# Designing a minibinder against an Idiomarina PilZ domain, edit by edit

The target is a PilZ domain-containing protein from Idiomarina; many PilZ domains sense the bacterial messenger cyclic di-GMP.

Target: MLTLKLSPNSPTELAAHVVPEFQSFTLLVNSETADITVDDRARLEFQCPDIEGQPLYLEVTVVFCFEVWELKNWLAVTVLPSQQAMIHRLRYLCRHHTSEYGKLFHQLVNDFCHSNQR

The site combines a strand surface (Val63 to Val68, plus Trp74), a helical face running from Tyr101 to Asn116, and a short helix and loop around Ala15 to Phe22. Much of it is greasy, with charged residues such as Glu21, Glu67 and Glu70 among the hydrophobic ones.

The binder is a 64-residue minibinder. Its first strand pairs with the target's strand surface, and its helices 2 and 3 cover most of the rest.

Starting binder: KFKFTVKSSDPELAKELEKIADAVEKNSDDYEEKFKEEWKKYGKNMSFEQFVIKMLILEFLLSR

Predicted complex (target, then binder):
């Protein structure tokens, strides 16, 4: 099982990795490794200086692979829902930093590519 | 040149995200430059690629 790493330097940086979820808690993670694909199970090693002492380990499933500029791999990974205590801890950590960007970004995309497209 | 390819276990969802990305590219002469301007305003603590990915996913989720 591959181990992915996520080491934000602050709750604000962690919130930048959070994706509004379809049904589960979802994170954007950069991977330099090309050997992981959609539906693969991985272990996410989470380390943040604001959490003392030890990394957290989360089991995740890859839901999206994004290839941007052919050389970069971004993964959207969903934390397995059996890990509610871990999910709650991460949501609490970034609770003040996640919500307002979605509304602004939605308006920006509409302004560029389509007026009120659904 | 900006290129955005999506793979998903739900191929219909991946195609919808790619349609949104293509529409952005098609409807703007300088879409990359304008996204970079917005990234500097709102996307601190993330890379430009991450900002664009997150924005397109959010557009899809908010439009449903």
């Amino acid at each position: 099982m591959l181990t992915l790493k996520l080491s934000p330097n602050s709750p604000t940086e962690l919130a930048a990795h959070v994706v509004p979820e379809f049904q589960s808690f979802t994170l954007l993670v950069n991977s330099e490794t090309a050997d992981i694909t959609v539906d693969d199970r991985a272990r996410l090693e989470f380390q943040c200086p604001d959490i003392e002492g030890q990394p957290l380990y989360l089991e995740v499933t890859v839901v999206f692979c994004f290839e941007v500029w052919e050389l970069k791999n971004w993964l959207a990974v969903t934390v397995l829902p059996s890990q509610q205590a871990m999910i709650h801890r991460l949501r609490y950590l970034c609770r003040h930093h996640t919500s307002e960007y979605g509304k602004l970004f939605h308006q920006l995309v509409n302004d560029f590519c389509h007026s009120n497209q659904r | 040149k900006f290129k955005f390819t999506v793979k998903s276990s739900d191929p219909e969802l991946a195609k919808e995200l790619e349609k949104i990305a293509d529409a952005v590219e098609k409807n703007s002469d300088d879409y990359e430059e304008k996204f970079k301007e917005e990234w500097k305003k709102y996307g601190k603590n993330m890379s430009f690629e991450q900002f664009v990915i997150k924005m397109l996913i959010l557009e899809f989720l908010l439009s449903r």

Every structure and every outcome here comes from a prediction model; nothing was measured at the bench. Each variant is compared with the reference, meaning the best design so far.

## 1. L17K

Leu17 sits on the binder's helix 1, where it packed against the target's Phe64. This edit put a lysine there.

Logged L17K. Predicted affinity for the target: worsened. The reference stayed as it was.

Lys17 could not be placed with confidence, so its new contacts are unknown. A likely reason is that a charged side chain is a poor partner for an aromatic ring that had a greasy neighbor.

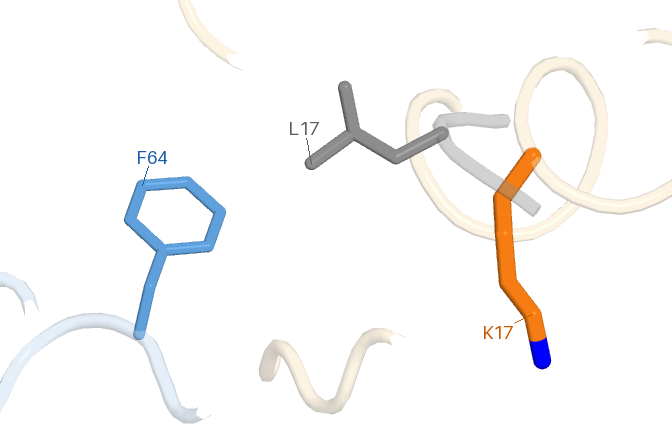
Close-up of L17K near the target's Phe64, with the old side chain in gray, the new one in orange and the target in blue. Dashes in these pictures mark polar contacts in a single prediction; some don't hold up in repeat predictions, and the text doesn't count them.

## 2. E38M/K54R

Glu38, on helix 2, leaned on the target's Leu108. Lys54, on helix 3, hydrogen-bonded to the backbone of Ala15, Ala16 and Val18.

E38M/K54R on the binder: predicted binding far up vs. the reference. Both edits were carried forward.

Met38 touched Leu108 and Phe112. Arg54 kept the bond to Val18's backbone and packed on Leu28 and Phe105. Methionine probably suits that greasy patch better than a charged glutamate, but the edits came together, so their shares can't be separated.

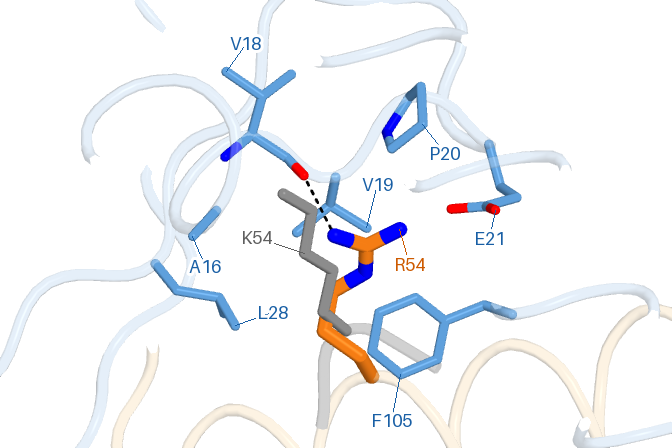
Close-up of K54R with the target's Ala16, Val18, Val19, Pro20, Glu21, Leu28 and Phe105.

## 3. K3L

Lys3, in the loop before the first strand, made a salt bridge with the target's Glu70 and a backbone hydrogen bond with Trp69.

Computationally, the binder carrying K3L bound favorably compared with the reference, by a clear margin. It became the new reference.

Leu3 gave up the salt bridge, kept the backbone bond and packed on Trp69. The inference is that greasy contact with the tryptophan was worth more here than an exposed charge pair.

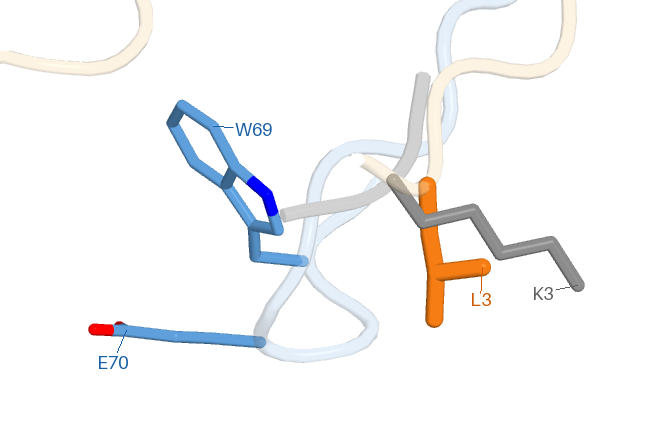
Close-up of K3L with the target's Trp69 and Glu70.

## 4. R54M

Arg54 was now hydrogen-bonded to the backbone of Val18 and packed on Leu28 and Phe105. This edit swapped it for an uncharged methionine.

R54M in the binder: predicted to weaken binding to the target severely. Arg54 stayed.

Met54 actually touched more residues, namely His17, Val18, Val19, Leu28 and Phe105. What it lacked was the hydrogen bond to Val18, and that loss is the likeliest reason, since methionine can't replace it.

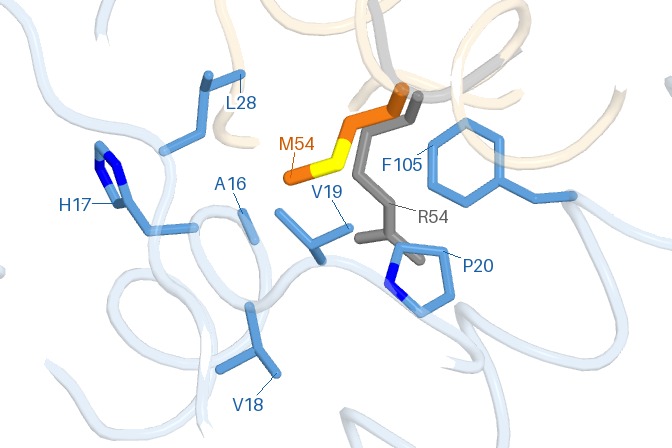
Close-up of R54M with the target's Ala16, His17, Val18, Val19, Pro20, Leu28 and Phe105.

## 5. T5K

Thr5 lies on the binder's first strand and paired with the target's Glu67 through a backbone hydrogen bond.

T5K was evaluated for its effect on predicted binding to the target, and the call is neutral. The reference kept Thr5.

Lys5 held the same backbone bond and also packed on Glu67. Because the backbone makes the main contact, the side chain may matter little here, even with opposite charges close together.

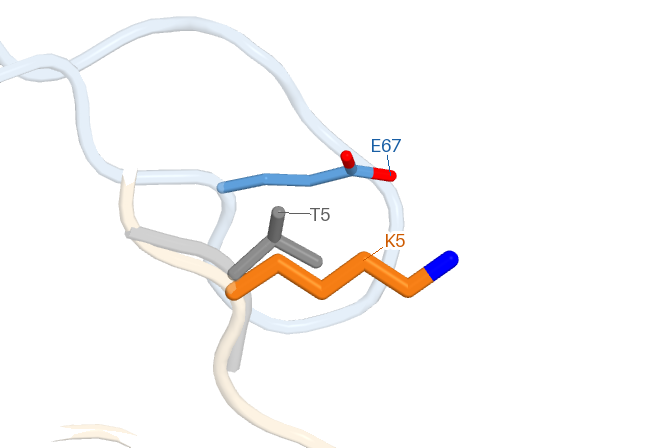
Close-up of T5K with the target's Glu67.

## 6. S8V

Ser8, in the loop after the first strand, packed on the target's Phe64.

Logged S8V. Predicted affinity for the target: improved, by a clear margin. Val8 was carried forward.

Val8 touched the same Phe64. A greasy side chain probably suits that ring better than a small polar one. A few contacts shifted elsewhere too: Phe2 now also packed on Val68, and Lys36 on Trp69.

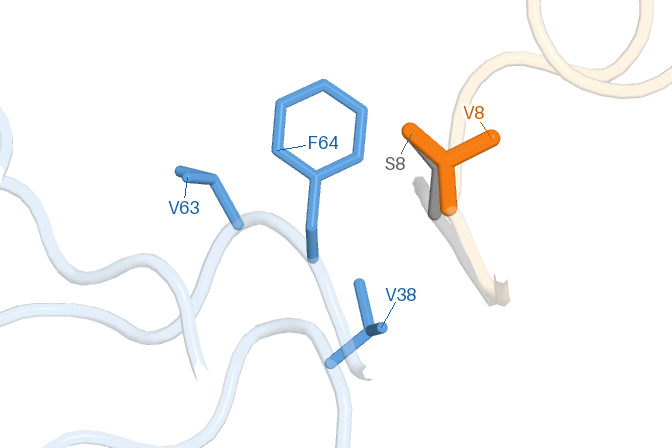
Close-up of S8V with the target's Val38, Val63 and Phe64.

## 7. K1G/L56T

Lys1, at the start of the chain, made only marginal contact with the target's Trp69. Leu56, on helix 3, had no steady contact with the target.

K1G/L56T on the binder: predicted binding far down vs. the reference, which was kept.

Neither new residue touched the target steadily, and the interface contacts don't explain so large a drop. Leu56 may instead help hold the binder together, but this pair can't say which edit did the harm.

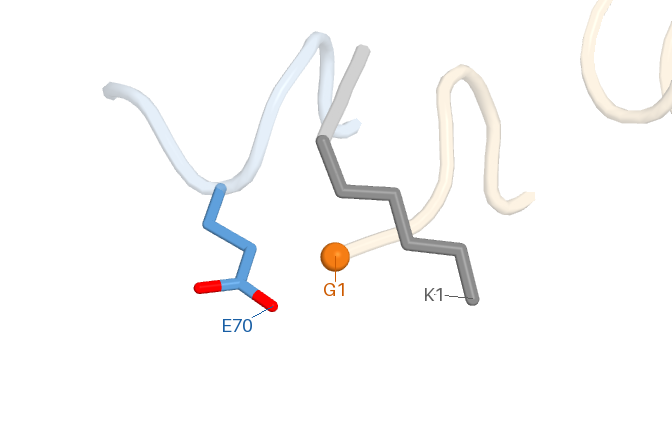
Close-up of K1G, the old binder laid onto the new pose, with the target's Glu70.

## 8. E49T/I53A

Both residues sit on helix 3. Glu49 packed on the target's Val68 and Trp74; Ile53 filled a pocket formed by Leu28, Phe66, Val68 and Trp74.

Computationally, the binder carrying E49T/I53A bound very unfavorably compared with the reference, which stayed.

Thr49 moved to Glu70 and Leu71 and hydrogen-bonded to Trp74, while Ala53 lost Val68. The smaller alanine probably left the pocket underfilled, though this pair alone can't assign blame.

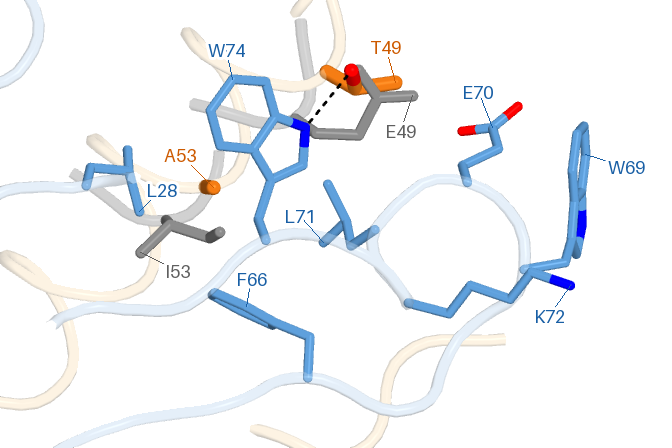
Close-up of I53A and E49T with the target's Leu28, Phe66, Trp69, Glu70, Leu71, Lys72 and Trp74.

## 9. I53A

This variant made the alanine edit alone, with Ile53 again starting from its contacts with Leu28, Phe66, Val68 and Trp74.

I53A in the binder: predicted to weaken binding to the target severely. Ile53 stayed.

Ala53 still reached Leu28, Phe66 and Trp74 but not Val68. So this edit is damaging by itself, most likely because alanine is too small to fill the space.

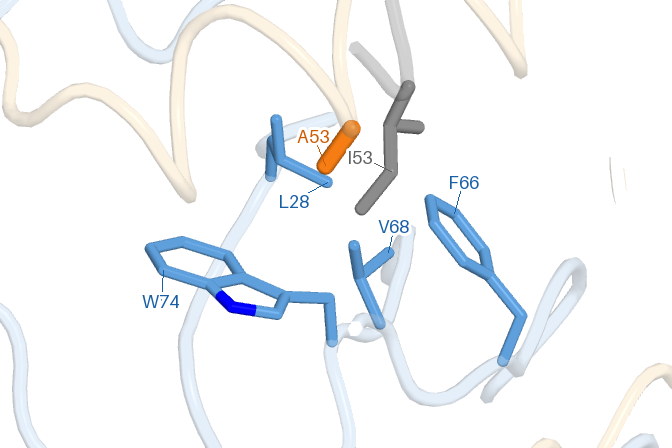
Close-up of I53A with the target's Leu28, Phe66, Val68 and Trp74.

## 10. K7L/R54V

Lys7, on the first strand, shared a backbone hydrogen bond with the target's Cys65. Arg54 bonded to Val18's backbone and packed on Leu28 and Phe105.

K7L/R54V was evaluated for its effect on predicted binding to the target, and the call is strongly unfavorable. The reference was unchanged.

Neither new side chain could be placed reliably. Valine can't make arginine's hydrogen bond, which fits the R54M result, but the part played by K7L is unknown.

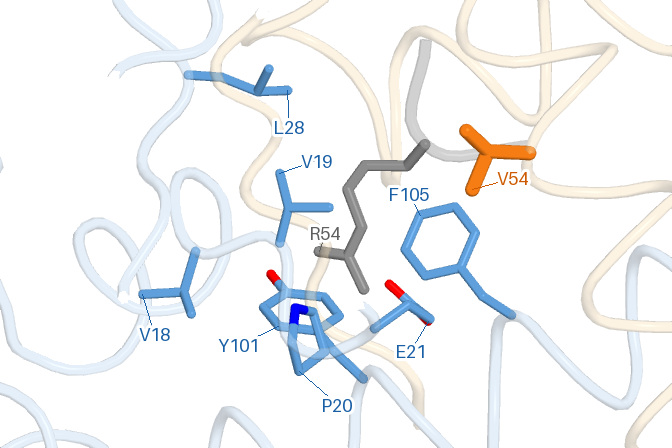
Close-up of R54V, the variant laid onto the earlier design's pose, with the target's Val18, Val19, Pro20, Glu21, Leu28, Tyr101 and Phe105.

## 11. F4L/K34R

Phe4, on the first strand, packed on the target's Phe66. Lys34, on helix 2, packed on Phe112 and hydrogen-bonded to Asn116.

Logged F4L/K34R. Predicted affinity for the target: worsened. Neither edit was kept.

Leu4 only grazed Phe66, Glu67 and Val68. Arg34 stayed on Phe112 but bonded to its backbone instead of to Asn116. Losing an aromatic ring at position 4 is a plausible cause, though the two edits weren't separated.

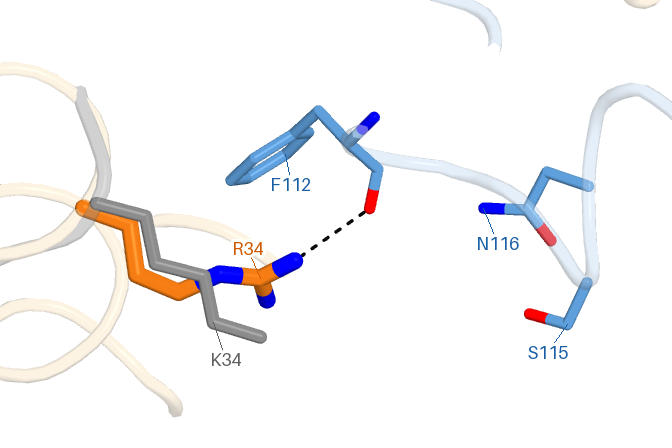
Close-up of K34R with the target's Phe112, Ser115 and Asn116.

## 12. L58S

Leu58, on helix 3, nestled among the target's Glu21, Phe105, His106 and Val109.

L58S on the binder: predicted binding far down vs. the reference, so Leu58 stayed.

Ser58 formed a hydrogen bond with Glu21 but lost the packing on the other three. The likely reading is that one polar contact did not pay for the greasy surface given up.

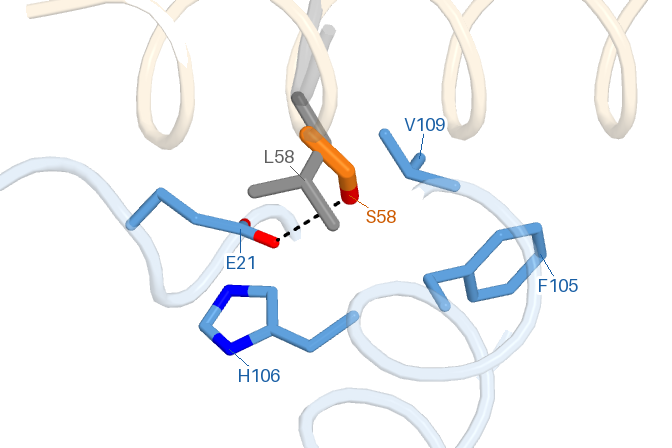
Close-up of L58S with the target's Glu21, Phe105, His106 and Val109.

## 13. V52Y

Val52, on helix 3, packed on the target's Val68.

Computationally, the binder carrying V52Y bound unfavorably compared with the reference, which was retained.

Tyr52 made no steady contact with the target, and Phe2 lost its hold on Val68 and Trp69. Tyrosine is much bulkier than valine, so it may simply not fit in this spot.

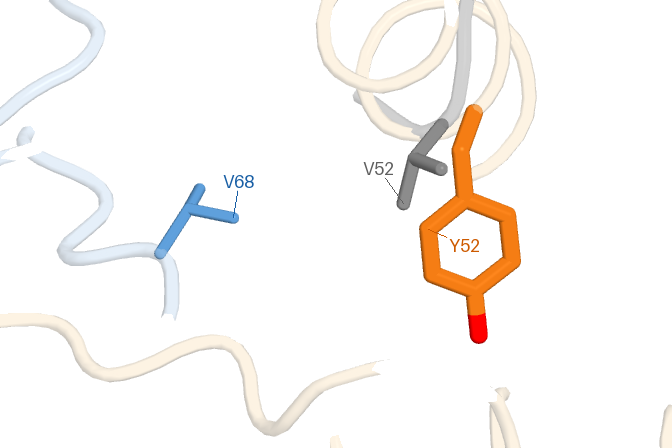
Close-up of V52Y with the target's Val68.

## 14. F2L

Phe2, near the start of the chain, packed on the target's Val68 and Trp69.

F2L in the binder: predicted to weaken binding to the target severely. Phe2 stayed.

Leu2 made only slight contact with Trp69 and Glu70. Leucine is greasy too, so the probable loss is the broad aromatic face that phenylalanine offered.

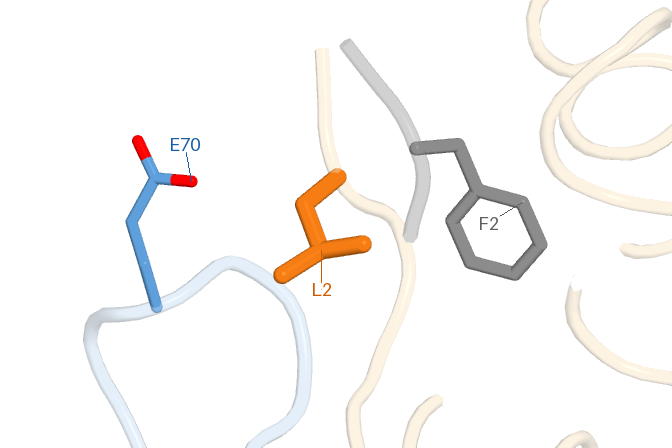
Close-up of F2L, the old binder laid onto the new pose, with the target's Glu70.

## 15. F48L

Phe48, at the start of helix 3, packed on the target's Trp69.

F48L was evaluated for its effect on predicted binding to the target, and the call is strongly unfavorable. The reference kept Phe48.

Leu48 still packed on Trp69, so the contacts explain the size of the drop only in part. The smaller, non-aromatic side chain may cover the tryptophan less well.

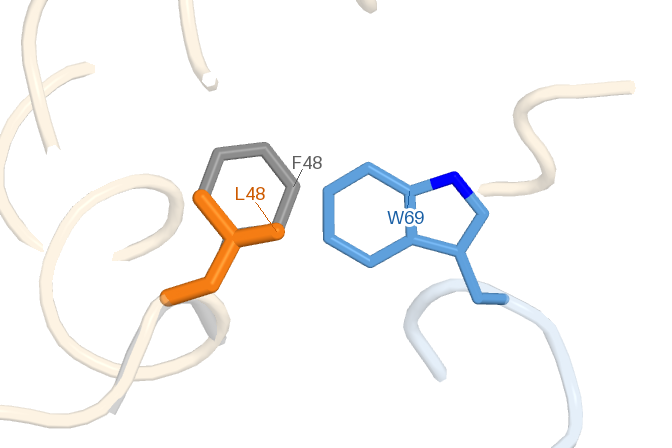
Close-up of F48L with the target's Trp69.

## 16. F4L/L56T

Phe4 packed on the target's Phe66, while Leu56 had no steady contact with the target.

Logged F4L/L56T. Predicted affinity for the target: worsened. The reference stood.

Leu4 again only brushed Phe66, Glu67 and Val68, and Thr56 touched nothing steadily. The weaker grip at position 4 may be the reason, but L56T could have contributed.

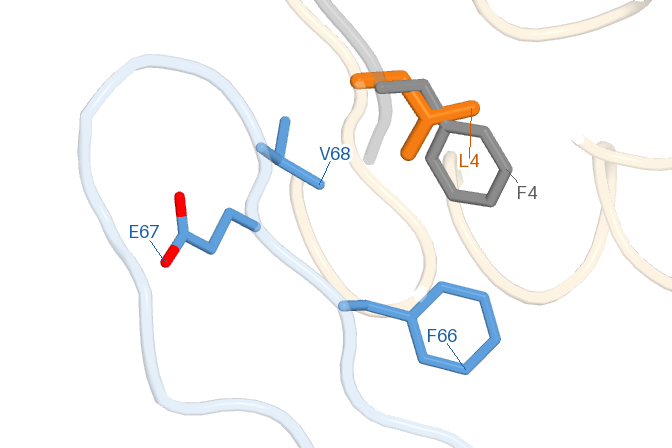
Close-up of F4L with the target's Phe66, Glu67 and Val68.

## 17. N27H/E49T

Asn27, in a loop, had no steady contact with the target. Glu49 packed on Val68 and Trp74.

N27H/E49T on the binder: predicted binding far down vs. the reference, which stayed.

His27 still touched nothing steadily, and Thr49 kept both of Glu49's contacts. Those contacts don't explain the drop. Phe2 and Val52 did lose Val68, but which edit caused that is unclear.

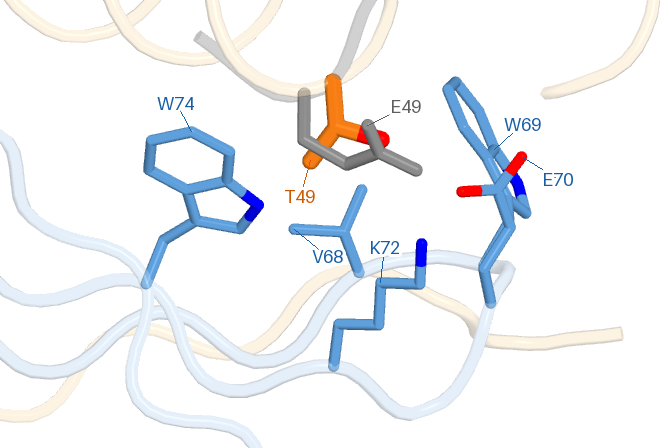
Close-up of E49T with the target's Val68, Trp69, Glu70, Lys72 and Trp74.

## The final design

The best design carries K3L, S8V, E38M and K54R, and is predicted to bind far better than the start.

Final binder: KFLFTVKVSDPELAKELEKIADAVEKNSDDYEEKFKEMWKKYGKNMSFEQFVIRMLILEFLLSR

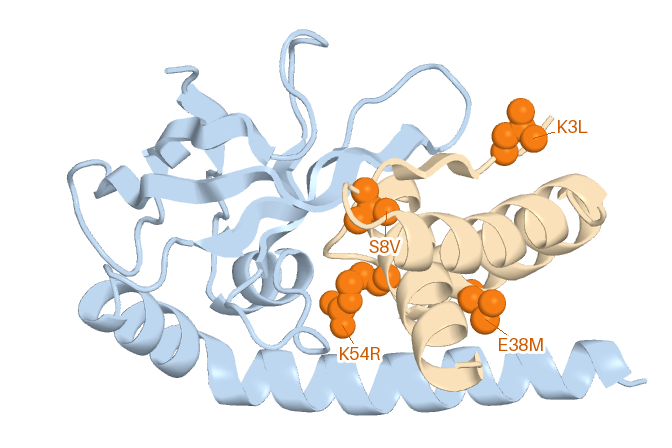
The whole final complex, with the target in pale blue, the binder in pale orange and the side chains that differ from the start as orange spheres.

## What this target wants from a binder

The predictions favor a greasy, well-filled interface with a few well-placed polar contacts. Against the strand surface, they favor phenylalanine at binder positions 2 and 48, and probably 4, where leucine was tested only alongside other edits. Leucine at 3 and 17 and valine at 8 suit Trp69 and Phe64. Position 5 tolerates threonine or lysine, since its backbone does the pairing.

On helix 3, keep Ile53, Leu58 and Val52: the first two fill greasy pockets, and the third has little room for bulk. Position 54 favors arginine, which packs and also bonds to Val18's backbone; both uncharged replacements fared far worse, one of them alongside K7L. Methionine at 38 looks helpful beside Leu108 and Phe112, though it was never tested apart from K54R.

Avoid charge facing Phe64, shrinking side chains in filled pockets, and trading broad packing for a single hydrogen bond. Be cautious with Glu49 and Leu56 too: variants changing them did worse, but always with a second edit.